# Shaping an antibody Fv against the FBXO3 ApaG domain

The target is the ApaG domain of human F-box only protein 3: VATTGDITVSVSTSFLPELSSVHPPHYFFTYRIRIEMSKDALPEKACQLDSRYWRITNAKGDVEEVQGPGVVGEFPIISPGRVYEYTSCTTFSTTSGYMEGYYTFHFLYFKDKIFNVAIPRFHMACPTFRV

The starting Fv, with heavy (HC) and light (LC) chains each numbered sequentially: VH: QVQLQESGAGLVKPSETLSLTCGVAGGAVGGANNSWIRQPPGKGLEWIGEIRLLGGTNYNPSLKSRVTISVDTSKSQFSLKLSSVTAADTAVYYCARADHRLHAEGTFAYWGQGTLVTVSS VL: DIQMTQSPSILSASVGDRVTITCRASQSVRGLLAWYQQKPGKAPTLVIYDASKLHSGVPSRFSGTESGTEFTLTISSLQPDDFATYYCQQGKGSSITFGQGTKLEIK

This is the structural model for those sequences.
């Protein structure tokens, strides 16, 4: 969970063993992102998500970077008291790893005003393959 | 590598239901968004619909009332049913699949070879 | 519903030429645009995704650009293997649409 101005981002993760394999190593995780704006925010704080950036790091220290438009094909508008959620996925060649990054927004009524909302590092680990 | 293979009847009578299955090898069927796309002979591509990672469906609005897409994880397959067919539904039918590693879920990295379905009396 | 219009419908060119194919969206697709190559009797293959990203294994002579609602696919030095039909495809939201195609043929 992290808050930037009036926007709070929350993340939950799941390991999906039915979509994973050991040989070759392919560990499949989903992550659910919740983006919400305080109901107490001023209406002019309404904004729209333009892009995402991810830095994805496995347990060996290998890094993948993702920069792309929107999230899951969408460009949500976030306004006071609104909540937006989506689910996406990632894979690691190791039993654990983490993701971190930011979303880029613009204010809906002041389109030249652009800002980033941080996504705090979140960890994913496979609990069943310790040995 | 993920491989896709269409199967089903190549000839369907008007007013009946077109039914196709796509077998998925080299990856779990539920691990990405899967789509059906068709191409009438000599014409362009038309998206029919998708079944998404985690199970939801989206259909082309022009076909929505006649389309059902489903998944069978035990058989590693996803399927298309298109009801009330006419000659206009004659086309090569492709199954296609996103690659989650591209983080571009609306993009088709994997395609089957296609199967011609003819609607004729 | 977002309409995708390609131009030209047919493009004649010679090996070694630089060619450009254009795709226009009826409204903003925000860079969610892919290009596919299709040879006769074969399934399409992915060339470009997210407007400008080259798919793995695609030769570097292919590139994509975006300006507003206009997208281009460029082949910098045409090779014999590049004669095919090319489709653009938008993936914004829950609906997917293709352009009508551009046939690139030998002059």

Every structure and binding outcome here comes from prediction, and none has been measured.

## The target's C89 strand and F75 loop

The first candidate pairs HC L53F with LC R30G. HC L53, in CDR-H2, rests on target F28 and C89, while LC R30, in CDR-L1, meets target F75 and forms a salt bridge with target D50. The modelled interface improves, and this candidate becomes the template, the design on which further mutations are made.

The phenylalanine adds target S88, though HC E105 loses its hydrogen bond there, and the glycine gives up the salt bridge. The ring may cover the target's strands better, but either mutation could be responsible.

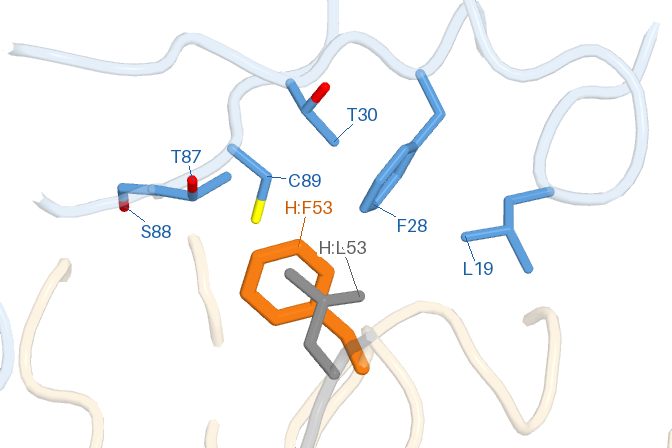
HC L53F beside target F28, S88 and C89, with the old side chain gray, the new one orange and target residues blue. Here and below, any dashes link polar atoms that lie close in one sampled model; the description keeps to bonds found in a majority of the models.

Next come LC V29L, D50F and K92V. LC V29 grazes target F75, LC K92 lies against it, and LC D50, in CDR-L2, sits on target P69. Predicted affinity decreases sharply. The new ring reaches target G68 and P69, but LC K53 loses its hydrogen bond to the target Q67 backbone, suggesting that bulk here disturbs a polar contact.

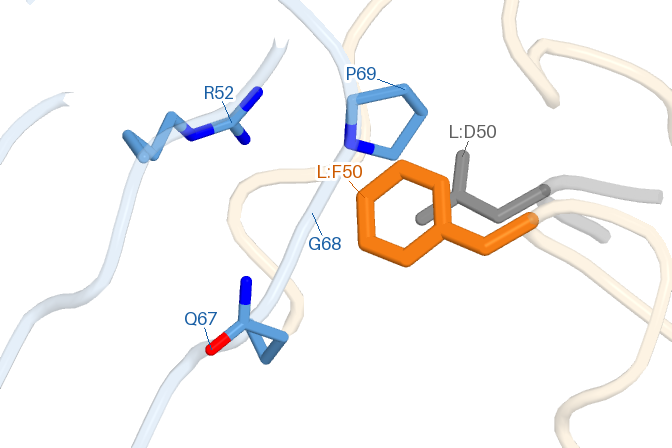
LC D50F near target Q67, G68 and P69.

LC G30Y, L32V and K53Q replace a glycine at the rim, a leucine touching target P69, G73 and F75, and the lysine bonded to target Q67. The modelled interface deteriorates greatly. Tyrosine finds target F75, but valine misses target G73 and glutamine holds no lasting contact. The shorter side chains probably lack the reach of the originals.

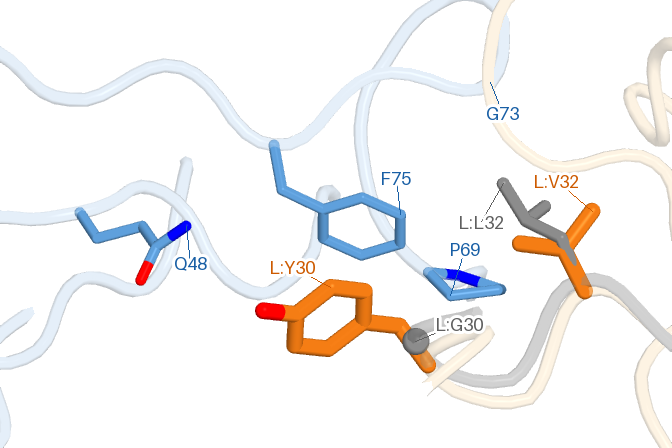
LC L32V and G30Y with target P69, G73 and F75.

## Heavy-chain loops on the target's strands

Another candidate combines HC A28S, F53L and T57P. HC A28 touches target L19, HC F53 covers target F28, S88 and C89, and HC T57 has no stable partner. Predicted affinity decreases. Serine moves to target H26, and leucine touches target L19 and F28 while leaving S88 and C89. Reduced strand coverage may contribute, as may proline's constraint on the CDR-H2 backbone.

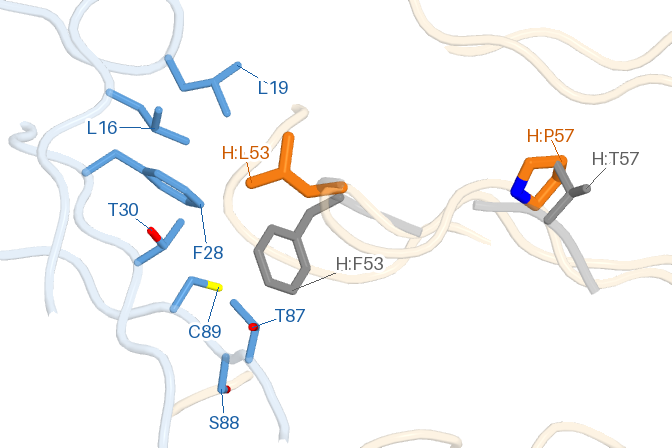
HC F53L and T57P with target L19, F28, S88 and C89.

HC H100V and E105P, both in CDR-H3, arrive with LC V29I. In the template, HC H100 has no settled contact, HC E105 leans on target V72, and LC V29 skims target F75. The modelled interface improves, and all three mutations enter the template.

Valine now meets target C89, proline spans target V72 and G73, and isoleucine stays peripheral. Compact nonpolar side chains plausibly suit these surfaces, where burying a polar group is costly, although no mutation can be credited alone.

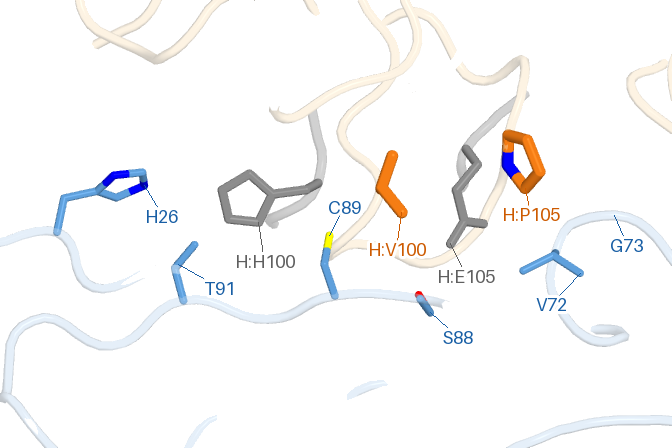
HC E105P and H100V with target V72, G73 and C89.

HC F53L, R101L and P105S follow. HC F53 lies on target S88 and C89, HC R101 touches target T90 and forms a salt bridge with target E64, and HC P105 covers target V72 and G73. Predicted affinity decreases. HC L53 keeps its strand contacts, and HC L101 reaches target R52, I56 and T90. However, the salt bridge is gone and serine only brushes target G73, and either loss could matter.

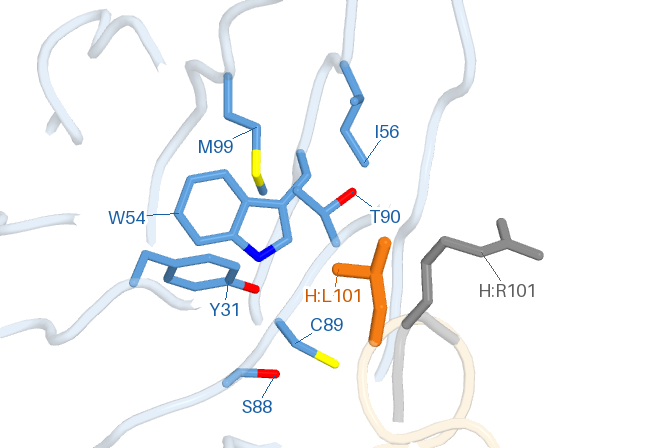
HC R101L among target W54, I56 and T90.

The next candidate carries HC R101M, HC H103N and LC G91A. The arginine pairs with target E64, while the histidine and glycine lightly touch target R52 and G73, respectively. There is a large decrease in predicted affinity.

Asparagine engages target R52 and V66, but methionine keeps only target T90. Contacts also disappear between HC P105 and target G73, LC L32 and target P69, and LC K53 and target Q67, so the damage seems to spread beyond the lost charge pair.

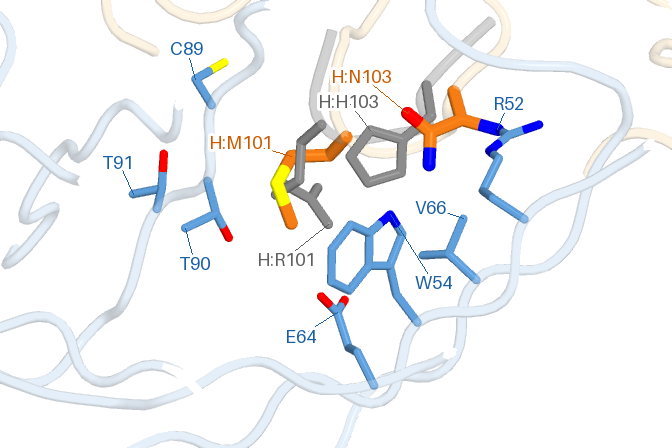
HC R101M and H103N with target R52, E64, V66 and T90.

## The rim and the light-chain patch

HC G56D and LC I96L alter two residues with no persistent target contact. Predicted affinity is essentially unchanged, and the template stays. Neither replacement engages the target, which probably explains the tolerance.

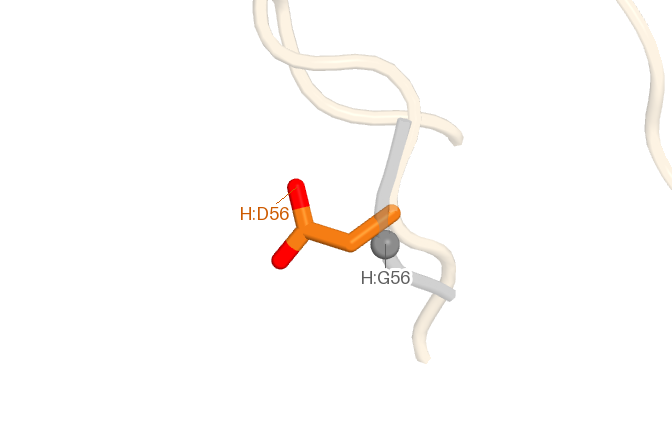
HC G56D, with no target residue close enough to draw.

LC I96L is then paired with HC G30R, at a CDR-H1 glycine that grazes target L19. The modelled interface holds level, and neither mutation is kept. Arginine lies against target L19 and forms a salt bridge with target E18, while HC V100 leaves target C89. A salt bridge at the rim may earn little because water competes for both charges.

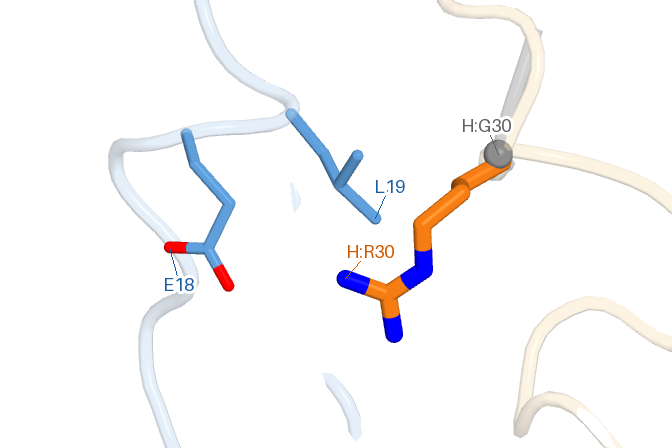
HC G30R beside target E18 and L19.

LC G30E, L32G and D50V change the glycine near target F75, the leucine over target P69, G73 and F75, and the aspartate on target P69. The modelled interface deteriorates severely, and the binder shifts its pose. Valine touches target F75, but LC G32 has no steady partner, and the glutamate sits near the like charge of target E74. Lost nonpolar packing and repulsion are both plausible causes.

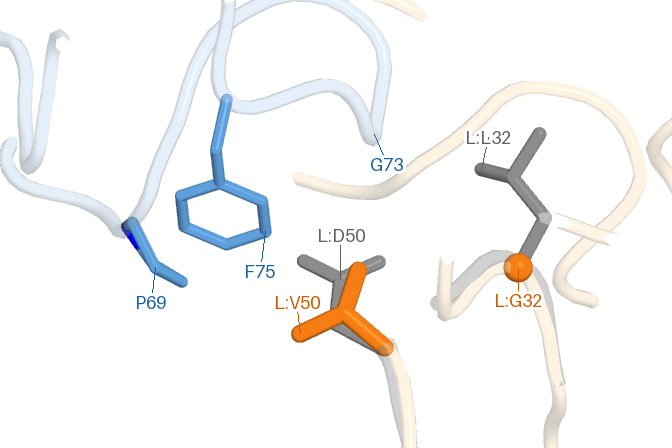
LC D50V and L32G with target P69, G73 and F75, the old binder laid onto the new pose.

## CDR-H3 and its neighbouring loops

HC R101K and H103L replace the arginine paired with target E64 and the histidine skimming target R52. Predicted affinity stays about the same, so the template stands. Lysine preserves the salt bridge and the target T90 contact and adds a hydrogen bond to the target T91 backbone, while leucine remains marginal. Set beside leucine and methionine at HC 101, this hints that positive charge is useful there.

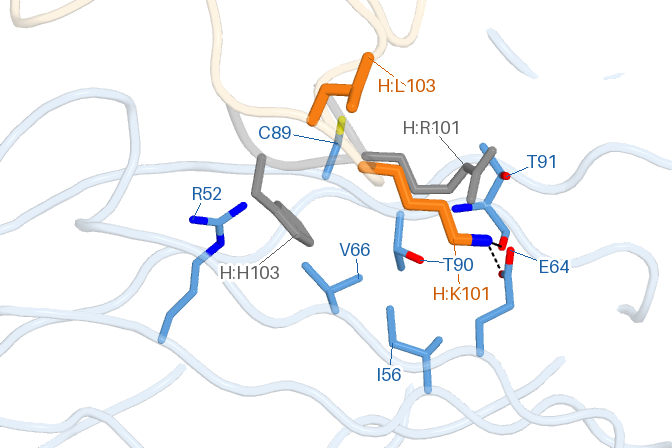
HC R101K and H103L with target R52, E64, T90 and T91.

HC G30R and G56D return, now with HC T107V. Of the old residues, only HC G30 even brushes the target, at L19. Predicted affinity increases slightly, and this candidate becomes the template.

Arginine merely grazes target L19, and the other two make no lasting contact. Elsewhere, HC V100 gains target T90, HC H103 gains target I56 and LC K92 regains target F75, while HC R101 loses its salt bridge and HC P105 its packing. The mutated residues' own contacts do not explain the gain.

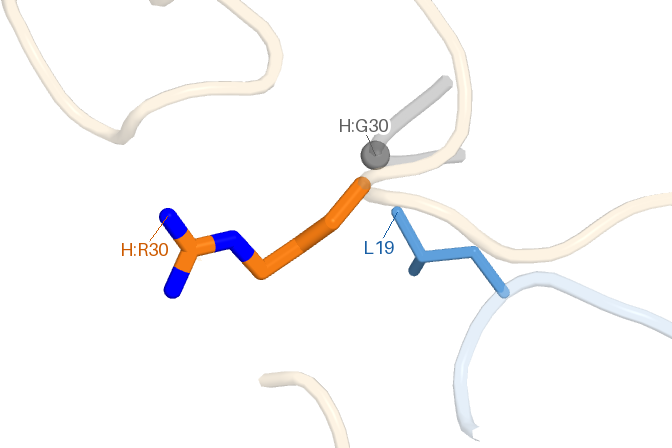
HC G30R next to target L19.

HC R30S and F53L exchange that arginine near target L19 and the ring now spread over target F28, T30, T87, S88 and C89. Predicted affinity hardly moves, and the template is retained. Serine still skims target L19, leucine keeps only target F28, and HC H103 gains a hydrogen bond to target E64. That bond may compensate, and the ring appears less essential than its footprint suggests.

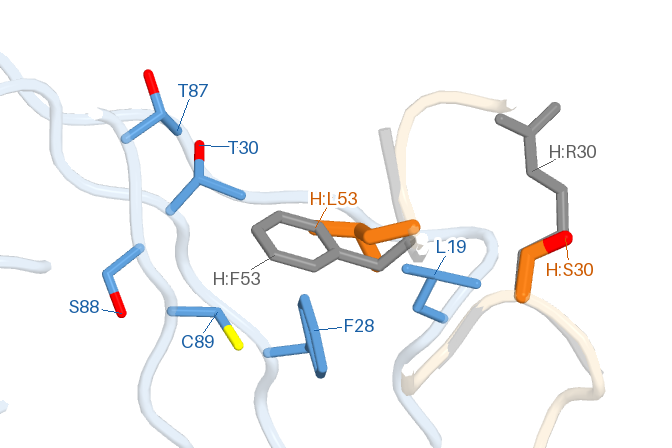
HC F53L and R30S with target L19, F28, T30 and C89.

HC G31Y, HC F53T and LC I29Y come together. The glycine lightly touches target L19 and F28, the phenylalanine covers the strands, and the isoleucine grazes target F75. The modelled interface deteriorates drastically, and no reliable binding arrangement emerges. With no contacts to read, one can only suspect crowding by the tyrosines or poor coverage by threonine.

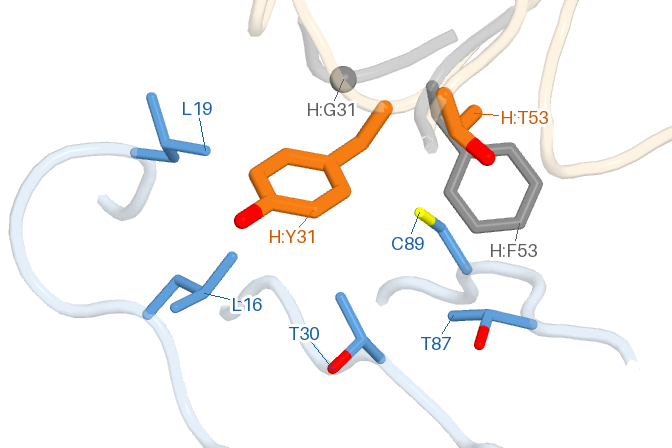
HC G31Y and F53T with target L19, T30, T87 and C89, the old binder laid onto the new pose.

HC D56G, HC V100H and LC G30R restore starting residues. HC D56 has no stable partner, HC V100 rests on target C89 and T90, and LC G30 brushes target P69 and F75. Predicted affinity decreases. Histidine hydrogen-bonds to target T91, and arginine recovers target F75 and the salt bridge with target D50. These polar gains may not repay the loss of valine's packing.

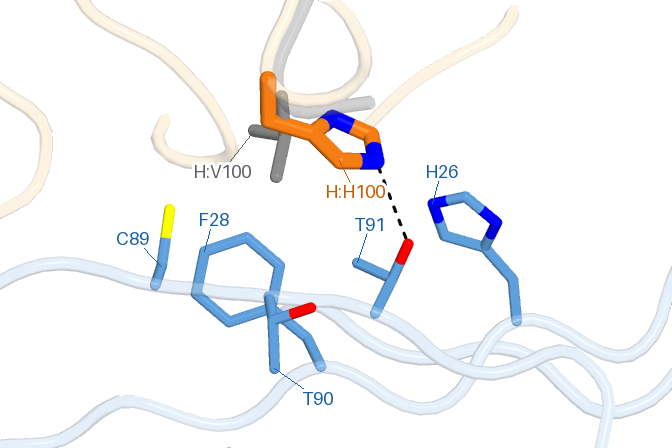
HC V100H near target C89, T90 and T91.

HC V100H is also tried with LC G91H, replacing the valine on target C89 and T90 and a glycine skimming target G73. The modelled interface deteriorates. LC H91 remains marginal, while HC H100 again turns to target T91 and HC H103 again leaves target I56. The repetition points toward valine as the better fit at HC 100, though neither candidate isolates it.

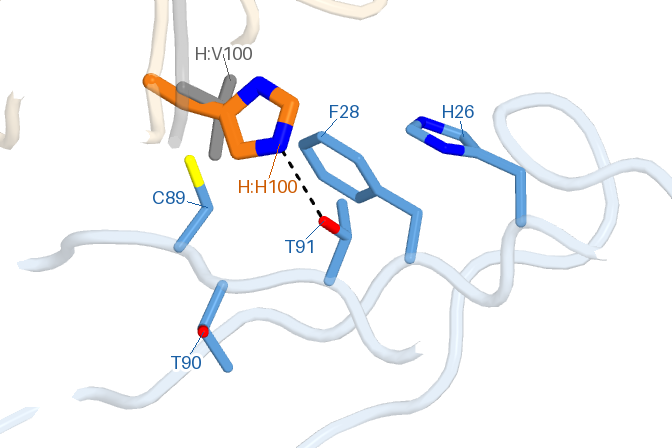
HC V100H with target F28, C89, T90 and T91.

## The whole interface

The best design carries HC G30R, L53F, G56D, H100V, E105P and T107V with LC V29I and R30G. Its modelled interface is confidently placed and greatly improved over the start.

Its sequence: VH: QVQLQESGAGLVKPSETLSLTCGVAGGAVRGANNSWIRQPPGKGLEWIGEIRFLGDTNYNPSLKSRVTISVDTSKSQFSLKLSSVTAADTAVYYCARADVRLHAPGVFAYWGQGTLVTVSS VL: DIQMTQSPSILSASVGDRVTITCRASQSIGGLLAWYQQKPGKAPTLVIYDASKLHSGVPSRFSGTESGTEFTLTISSLQPDDFATYYCQQGKGSSITFGQGTKLEIK

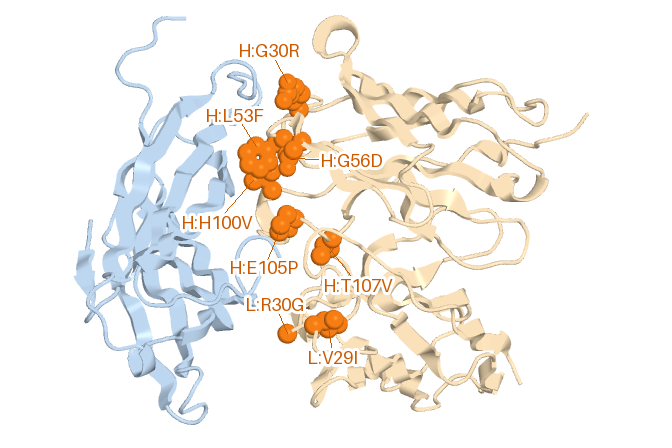
The final complex, with the target pale blue, the binder pale orange and side chains that differ from the start as orange spheres.

On the target's strands, the predictions favor nonpolar coverage: a compact valine at HC 100 against target C89 and T90, and a sizeable hydrophobic residue at HC 53 over target F28 and its neighbours. Phenylalanine reaches furthest there, though leucine matches it in one combination. HC L54 on target T87 and HC H103 against target R52, I56, V66 and T90 complete this surface. Arginine or lysine seems preferable at HC 101, even though the salt bridge does not always persist.

Along the target's stretch from Q67 to F75, the predictions favor keeping leucine at LC 32, a small polar aspartate at LC 50 and lysine at LC 53 for its hydrogen bond to the target backbone. LC K92 rests on target F75, and LC G93 pairs backbone to backbone with target G73. Glycine at LC 30 accompanies every improvement.

The predictions disfavor candidates that shrink LC 32, make LC 50 hydrophobic, place an acid near target E74, return histidine to HC 100, or combine bulky rim residues with a small HC 53. Because the mutations come in groups, each of these preferences remains an inference.